# Side chains at a minibinder interface with a Kelch repeat and BTB domain protein

Target sequence: MKRIYLNENENEKDFIIERKEKQYKFPKLILIMRSELYRGMFLSVTEDTSNKVTDYSELSNKSFQILEYWIYSNQIKKGIKITKEIINELERGIDYFQLNQTNPNLFDLLIKKFNNQNQN

Starting binder sequence: DMYDEFKELLEKLKRYVDKNALDDKHIKEFDKAQKEFNKMTPDTSLSELIKVGKKGLSVYIEVQKEKKKALQ

Predicted complex (target, then binder):
């Protein structure tokens, strides 16, 4: 998936996930595709609900950025080093956000990349 | 691939609309969005995919609202 997707779709990003000092913008439709949590939230009848939510997942910023890229691409960005800590955090994130089971799913991608890294 | 994921989403929404629409106009409106999507390819920009997906989602939401109201 090209980096351009993350930068060029600003006008289509109609929802904000607010973290500590940074806001992450997403199209609601992509969140619906990736997350049963957000699917339930956005499809429960009220279009007049908030266009912003505070993120209480407790993911580190690095783990959340890995998740952000995956939401758009169903991939882990090349060059990112995956650690056991990141895997543990994102395993909790998968449960917290109720992320959909793609094939391969996010956990499978994390484990594969971790196993393929020869580490330094 | 994002194109395939939008395709699957629209198929799920269509099944719901076909089963639950109280007014056939919603089925026709959804099929219009589906026809627009069927003209798209994996090379279609994410922005254009989102625009068509929003059309289908809007119909789904109207069908859902009318069904819930009718059940009250």
């Amino acid at each position: 998936m090209k980096r351009i997707y993350l930068n060029e779709n600003e006008n289509e990003k109609d929802f904000i996930i607010e973290r500590k000092e940074k806001q992450y913008k997403f199209p609601k439709l992509i969140l619906i595709m990736r997350s049963e949590l957000y699917r339930g939230m956005f499809l429960s009848v009220t279009e007049d609900t908030s266009n912003k939510v505070t993120d209480y997942s407790e993911l580190s910023n690095k783990s959340f950025q890995i998740l952000e890229y995956w939401i758009y691409s169903n991939q882990i960005k090349k060059g990112i080093k995956i650690t056991k800590e990141i895997i543990n955090e994102l395993e909790r994130g998968i449960d917290y956000f109720q992320l959909n089971q793609t094939n391969p799913n996010l956990f499978d991608l994390l484990i594969k990349k971790f196993n393929n890294q020869n580490q330094n | 691939d994002m194109y395939d994921e939008f395709k699957e989403l629209l198929e799920k929404l269509k099944r719901y609309v076909d089963k639950n629409a109280l007014d056939d106009k919603h089925i026709k409106e959804f099929d219009k969005a589906q026809k627009e999507f069927n003209k798209m390819t994996p090379d279609t920009s994410l922005s254009e995919l989102i625009k068509v997906g929003k059309k289908g989602l809007s119909v789904y939401i109207e069908v859902q609202k009318e069904k819930k109201k009718a059940l009250q």

The target is a Kelch repeat and BTB domain-containing protein from Anaeramoeba ignava, possibly just one domain of it. The site has a hydrophobic middle, formed by target L29, I30, I32 and M33, with further nonpolar surface at F42, L43 and V45. The target also presents basic R34 and R39, acidic E12 and D14, and aromatic Y5 and Y72.

The 72-residue minibinder meets this site with two helices. Helix 1 lies over target M33 and near the arginines, while helix 3 runs from the target's tyrosines to its V45. All structures and binding outcomes here are model predictions, not measurements. Each candidate makes one or more swaps in the baseline, the best design so far, and is compared with it.

## The two helices across the hydrophobic middle

Candidate 1 carries E5R/K12L/L46R/I50V, and predicted affinity is lower. In the baseline, binder E5 forms a salt bridge with target R34, and binder K12 sits near the like charge of target R39. Binder L46 rests against target Y5 and Y72, and binder I50 against target E12 and P27. The model cannot place this candidate reliably. Reversing the charge at position 5 and disturbing the packing may outweigh any relief at position 12.

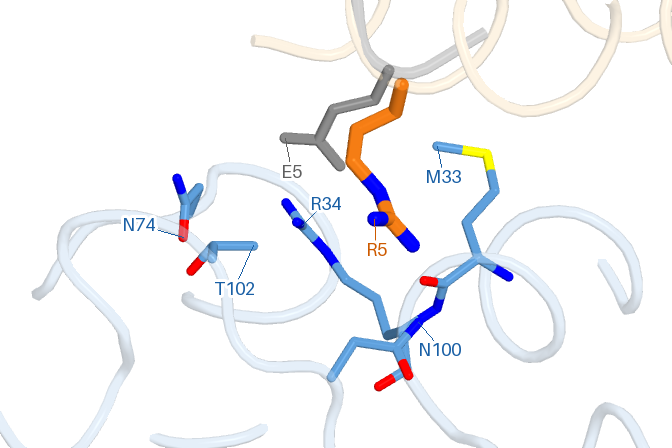
E5R laid onto the baseline pose, with the old side chain gray, the new one orange, and target M33, R34 and N74 among the blue residues. These views use one predicted model apiece and draw its polar contacts as dashes; some don't hold up in repeat predictions, and the text doesn't count them.

Candidate 2, L9Q/T44S/L46E/L57F, is less likely to bind, by the model. It replaces the binder leucines that meet target M33 (position 9), target Y5 and Y72 (position 46) and target L43 (position 57). Binder T44 lies in a loop with no lasting target contact. No dependable pose emerges, so the cost of making leucines polar or bulkier is only an inference.

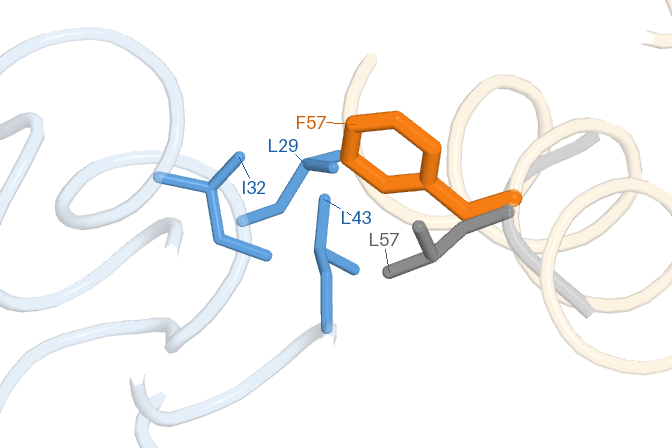
L57F laid onto the baseline pose, with target L29, I32 and L43.

With E5D/S47H/G53V/K68E, candidate 3 is predicted to bind more weakly. In the baseline, binder S47 grazes target N9 and E12, binder G53 grazes target L29, and binder K68 leans on target V45. Larger side chains at 47 and 53 might crowd the interface, while aspartate at 5 keeps the charge that pairs with target R34. The new placement is uncertain, and no single swap can be blamed.

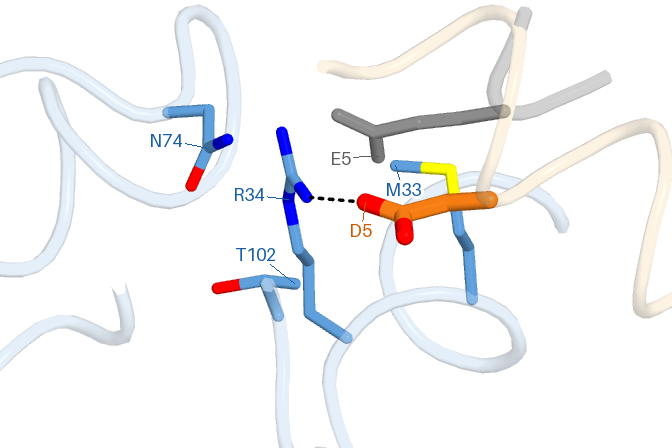
E5D beside target M33, R34, N74 and T102.

Candidate 4 makes the single swap I50A, a predicted loss. The binder's isoleucine reaches from helix 3 to target E12 and P27, and with alanine the model finds no settled arrangement. Alanine suits a helix well, so the likelier cause is the missing nonpolar bulk: a methyl group cannot fill the same space.

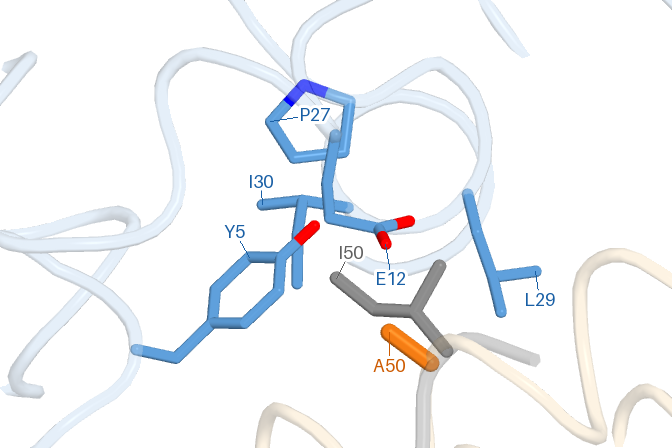
I50A among target Y5, E12, P27, L29 and I30.

Predicted binding is weaker for candidate 5, L9F/S47Q/G53W/L57I. Binder L9 and L57 normally cover target M33 and L43, and the small residues at 47 and 53 only skim the surface. Tryptophan in place of glycine could collide with target L29 and hold the helix away. With several shapes changed and no trustworthy pose, that remains a guess.

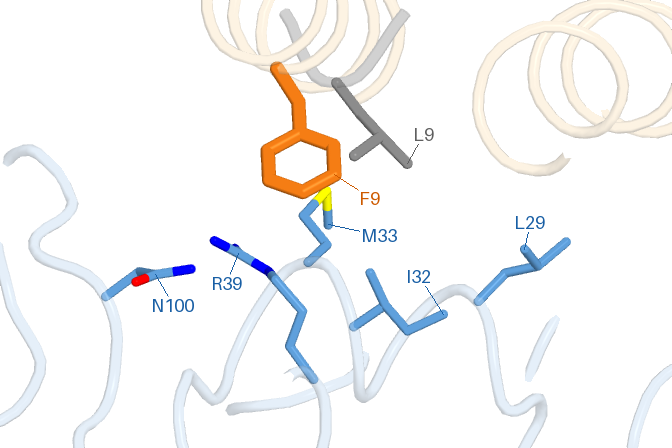
L9F near target L29, I32, M33 and R39.

Candidate 6 isolates L46E, and predicted affinity falls. Leucine at this end of helix 3 lies against target Y5 and Y72, whereas the glutamate variant has no well-defined position on the target. A carboxylate is costly to strip of water, which probably makes it a poor partner for these aromatic rings.

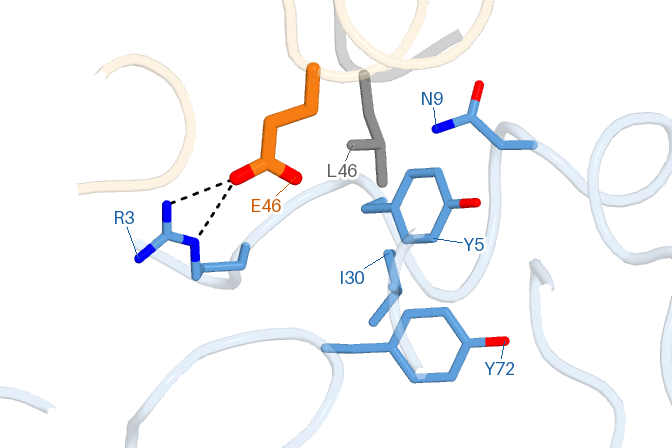
L46E with target R3, Y5, N9, I30 and Y72.

Candidate 7 combines F6Y/I50R/G53S/Q64N and gives a predicted loss. In the baseline, binder F6 covers target L29 and M33, and binder Q64 hydrogen bonds to the backbone of target L43. The swaps add polar groups near the hydrophobic middle, put a charge at packing position 50 and shorten the amide's reach. Any of these could matter, and the pose is too uncertain to distinguish them.

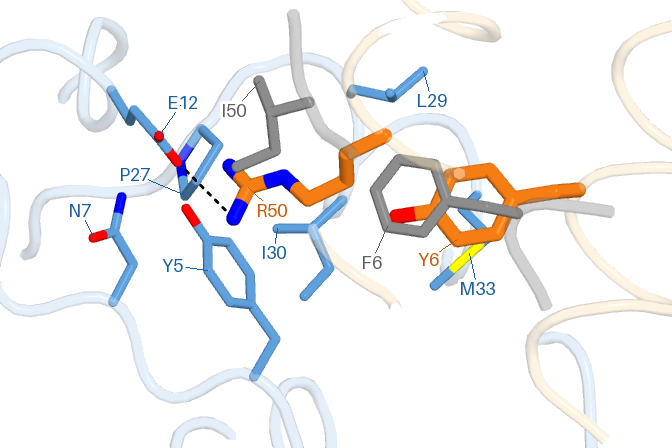
I50R and F6Y with target Y5, E12, P27, L29, I30 and M33.

## The edges of the site, from target V45 to the arginines

Candidate 8, M2H/L57I/Q64E/K65F, is predicted to bind more weakly. Binder M2 makes only glancing contact around target M33, R34 and Y72. The other swaps alter the stretch of helix 3 that holds target L43 and V45. Unlike glutamine, a charged glutamate cannot donate a side-chain hydrogen bond, which may matter at 64, but the model offers no reliable complex to inspect.

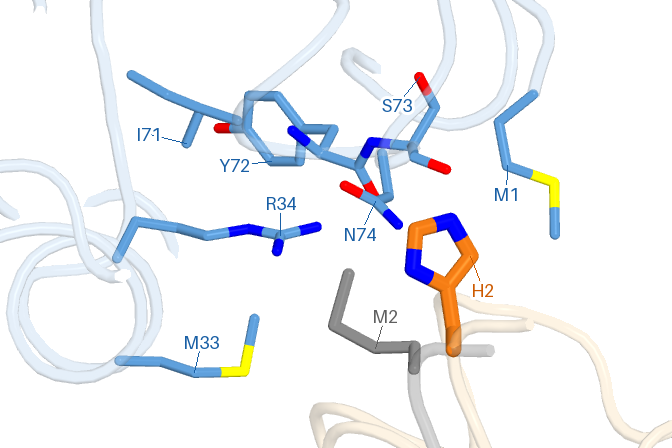
M2H near target M1, M33, R34, Y72 and N74.

K65F alone, in candidate 9, also lowers predicted affinity. Binder K65 lies against target V45, and the phenylalanine variant cannot be placed with confidence. Lysine offers a flexible hydrocarbon stem with a tip that can stay in water, and a rigid ring may fit this edge less well. A hydrophobic neighbor does not always call for a more hydrophobic residue.

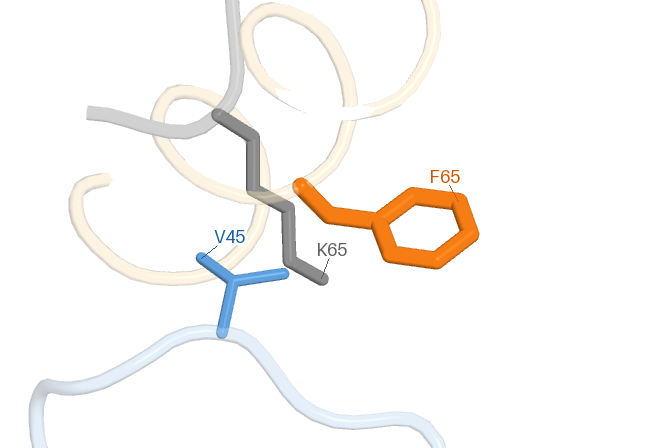
K65F next to target V45.

Candidate 10 has only E5D, and predicted binding is about the same, so the starting design remains the baseline. Aspartate keeps both the packing against target M33 and the salt bridge with target R34. It adds a hydrogen bond to target N74 without evident benefit. Either acid seems to serve, which suggests that the loss in candidate 3 involves its other swaps.

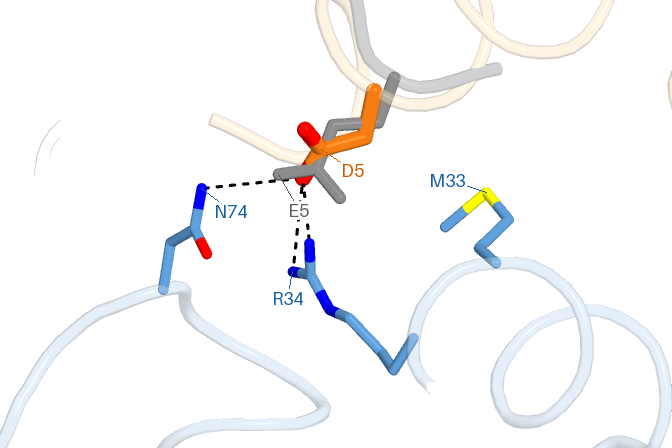
E5D with target M33, R34 and N74.

Candidate 11 introduces K12E, and predicted affinity is much higher. Lysine on binder helix 1 holds a positive charge close to target R39, and glutamate forms a salt bridge with that same arginine. The gain is probably so large because one swap both removes a repulsion and creates an attraction. This candidate becomes the baseline, and K12E is carried forward.

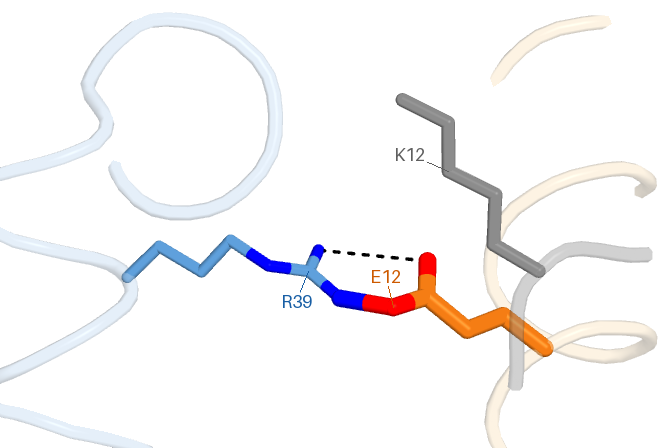
K12E facing target R39.

## Along helix 3, from target D14 to V45

For candidate 12, D1A/F6D/L46E/K54Q, predicted binding is weaker. Binder F6 spans target L29, I30 and M33 in this baseline, but aspartate retains only M33. Binder position 46 shifts from target L6 to I4, and position 1 has no steady contact in either design.

Binder Q54 gives up the salt bridge to target D14, instead hydrogen bonding to the backbone of target E12 and L29 and resting against P27 and L29. Binder I50 picks up target L29, while binder L57 moves from target L29 to I32. These new contacts apparently fail to repay the lost aromatic packing and charge pairing, and L46E is already unfavorable on its own in the starting design.

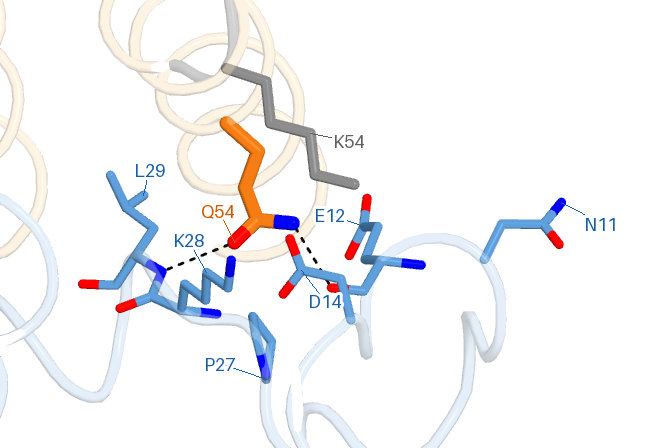
K54Q among target E12, D14, P27, K28 and L29.

Candidate 13, I61L, is predicted to bind more tightly. The binder's isoleucine only brushes target F42, whereas leucine settles against target L43 and V45. Binder Q64 also gains contact with target S44. Leucine and isoleucine have the same atoms, so the benefit probably comes from shape, with the branch moved farther from the backbone. I61L joins K12E in the baseline.

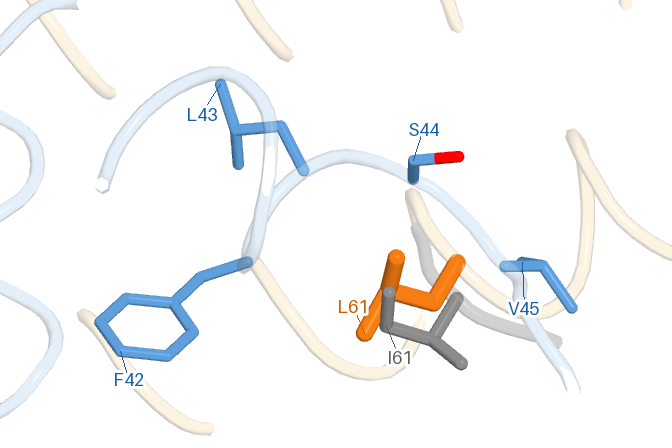
I61L with target F42, L43, S44 and V45.

Candidate 14 brings L9M/K54R/Y60F/Q64V and a large predicted loss. In the baseline, binder L9 touches target I32 and binder K54 pairs with target D14. Binder Y60 hydrogen bonds to the backbone of target L43, and binder Q64 to that of target L43 and V45. Phenylalanine and valine side chains cannot make such bonds. That is a plausible cause, although the swaps come together and yield no credible pose.

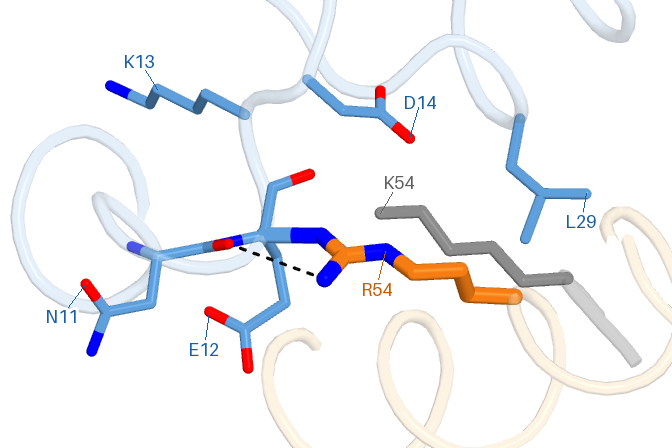
K54R near target N11, E12, K13, D14 and L29.

K65R leaves predicted affinity essentially unchanged in candidate 15, and it is not adopted here. Arginine touches target V45 more lightly than lysine does, and binder Q64 loses its contact with target S44. Read alongside K65F, this suggests that a long, flexible, charged residue suits position 65 even without close packing.

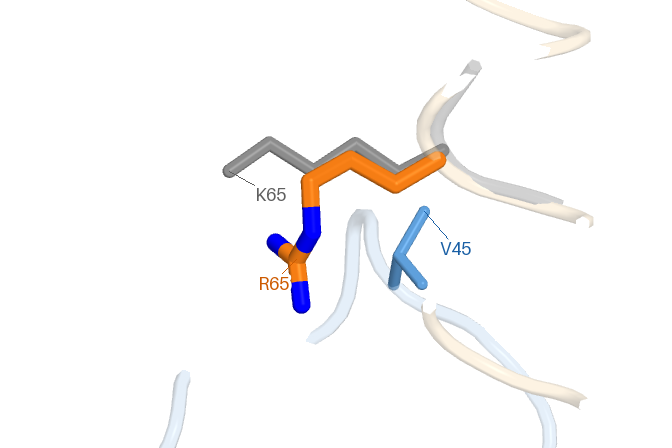
K65R beside target V45.

## The target arginines and the backbone around target L43

Candidate 16 makes the swap E5Q and is less likely to bind, by the model. Glutamine rests against target M33 but loses the salt bridge to target R34. New packing appears elsewhere, with binder M2, L9 and L46 meeting target Y72, L29 and Y5, respectively. Since the shorter aspartate is tolerated and the similarly sized amide is not, charge appears to matter more than length at position 5.

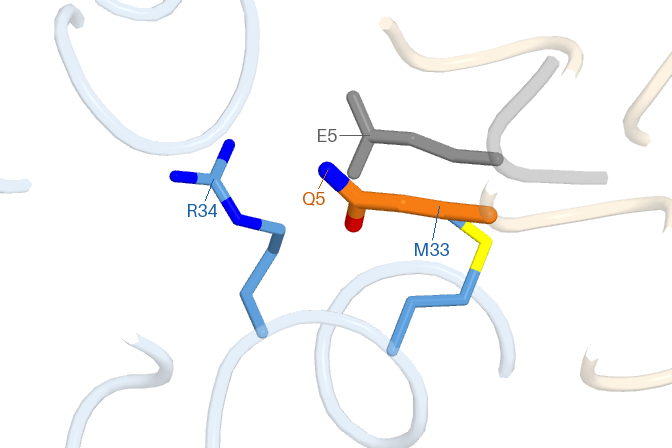
E5Q with target M33 and R34.

Predicted affinity is far lower for candidate 17, E5R/L46I/Y60I/K65L. Arginine replaces the acid paired with target R34, and isoleucine at 60 lacks a polar group for the backbone of target L43. Binder L46 and K65, which meet target I30 and V45 in this baseline, change as well. The model reaches no firm placement, but damage to polar contacts on both helices would fit the result.

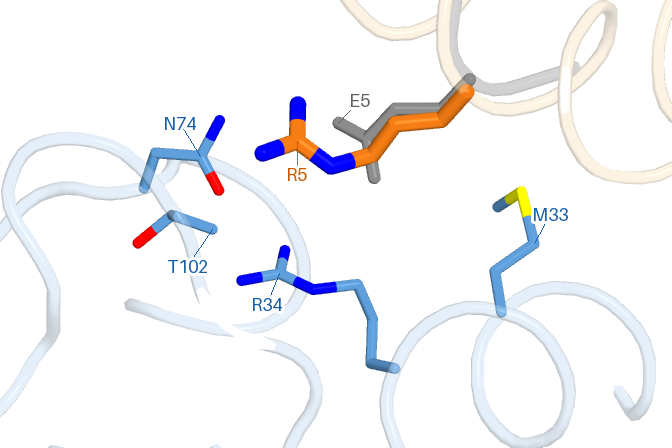
E5R near target M33, R34, N74 and T102.

Candidate 18, L9E/S47A/L61E/Q64H, is predicted to bind much more weakly. Binder position 9 trades target I32 for M33 and gains a salt bridge with target R39. Binder E61 pairs with target K28, binder L57 gains packing against target K28 and I32, and position 47 stays marginal.

However, position 61 no longer covers target L43 and V45, and binder H64 touches target V45 without glutamine's backbone hydrogen bonds. The likely lesson is that added salt bridges need not compensate for a lost close fit.

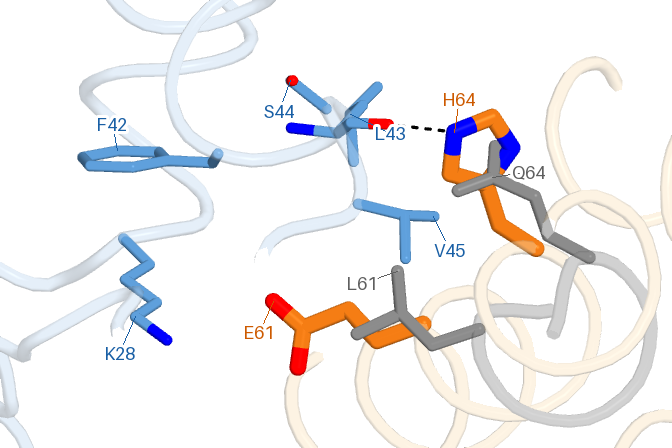
Q64H and L61E with target K28, F42, L43, S44 and V45.

Candidate 19 carries L9N/L13F/Y60R/K65R, and predicted binding is stronger. Binder N9 exchanges leucine's contact with target I32 for packing against target M33 and a hydrogen bond to target R39. Binder F13 reaches target L29, where the leucine only skimmed target L43. Binder R60 preserves both the packing and the backbone hydrogen bond at target L43, while binder R65 leaves target V45 and grazes target E47.

Elsewhere, binder L46 and I50 gain contact with target Y5, and binder S47 hydrogen bonds to target N9, although binder Q64 loses its bond to the target L43 backbone. The new helix 1 contacts may explain the gain, but no swap earns the credit alone. All four are carried forward.

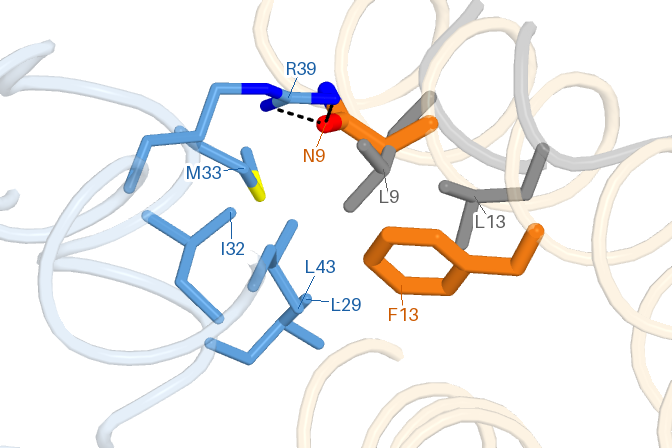
L9N and L13F with target L29, I32, M33, R39 and L43.

## The whole interface

Candidate 19 is the best design overall. It differs from the start by L9N/K12E/L13F/Y60R/I61L/K65R, its predicted affinity is much higher, and its interface is modelled with confidence.

Final binder sequence: DMYDEFKENLEEFKRYVDKNALDDKHIKEFDKAQKEFNKMTPDTSLSELIKVGKKGLSVRLEVQREKKKALQ

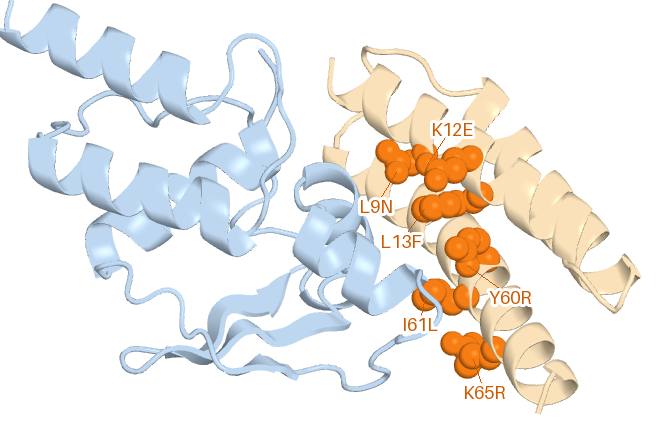
The final complex, with the target pale blue, the binder pale orange and the side chains that differ from the start as orange spheres.

On helix 1, the predictions favor acids opposite the target's arginines: glutamate or aspartate at binder position 5 for target R34, and glutamate at 12 for target R39. Phenylalanines at binder positions 6 and 13 cover the hydrophobic middle. Asparagine at 9 can meet both target M33 and R39, though it and binder F13 are supported only as part of a group of swaps.

On helix 3, the predictions favor substantial aliphatic side chains at binder positions 46, 50 and 57, against the target's tyrosines and its P27 to I32 stretch. Single swaps support this at 46 and 50. Positions 60 and 64 appear to need long hydrogen-bond donors that reach the backbone around target F42 and L43. Leucine is preferred to isoleucine at 61, although it is not among the main contacts in the final model, and either lysine or arginine serves at 65.

The predictions argue against a positive charge at binder position 12, loss of the acid at 5, glutamate at 46, alanine at 50 and phenylalanine at 65. Combined swaps also warn, less firmly, against enlarging binder G53, removing the ring at position 6, or exchanging the fit around target L43 for extra salt bridges.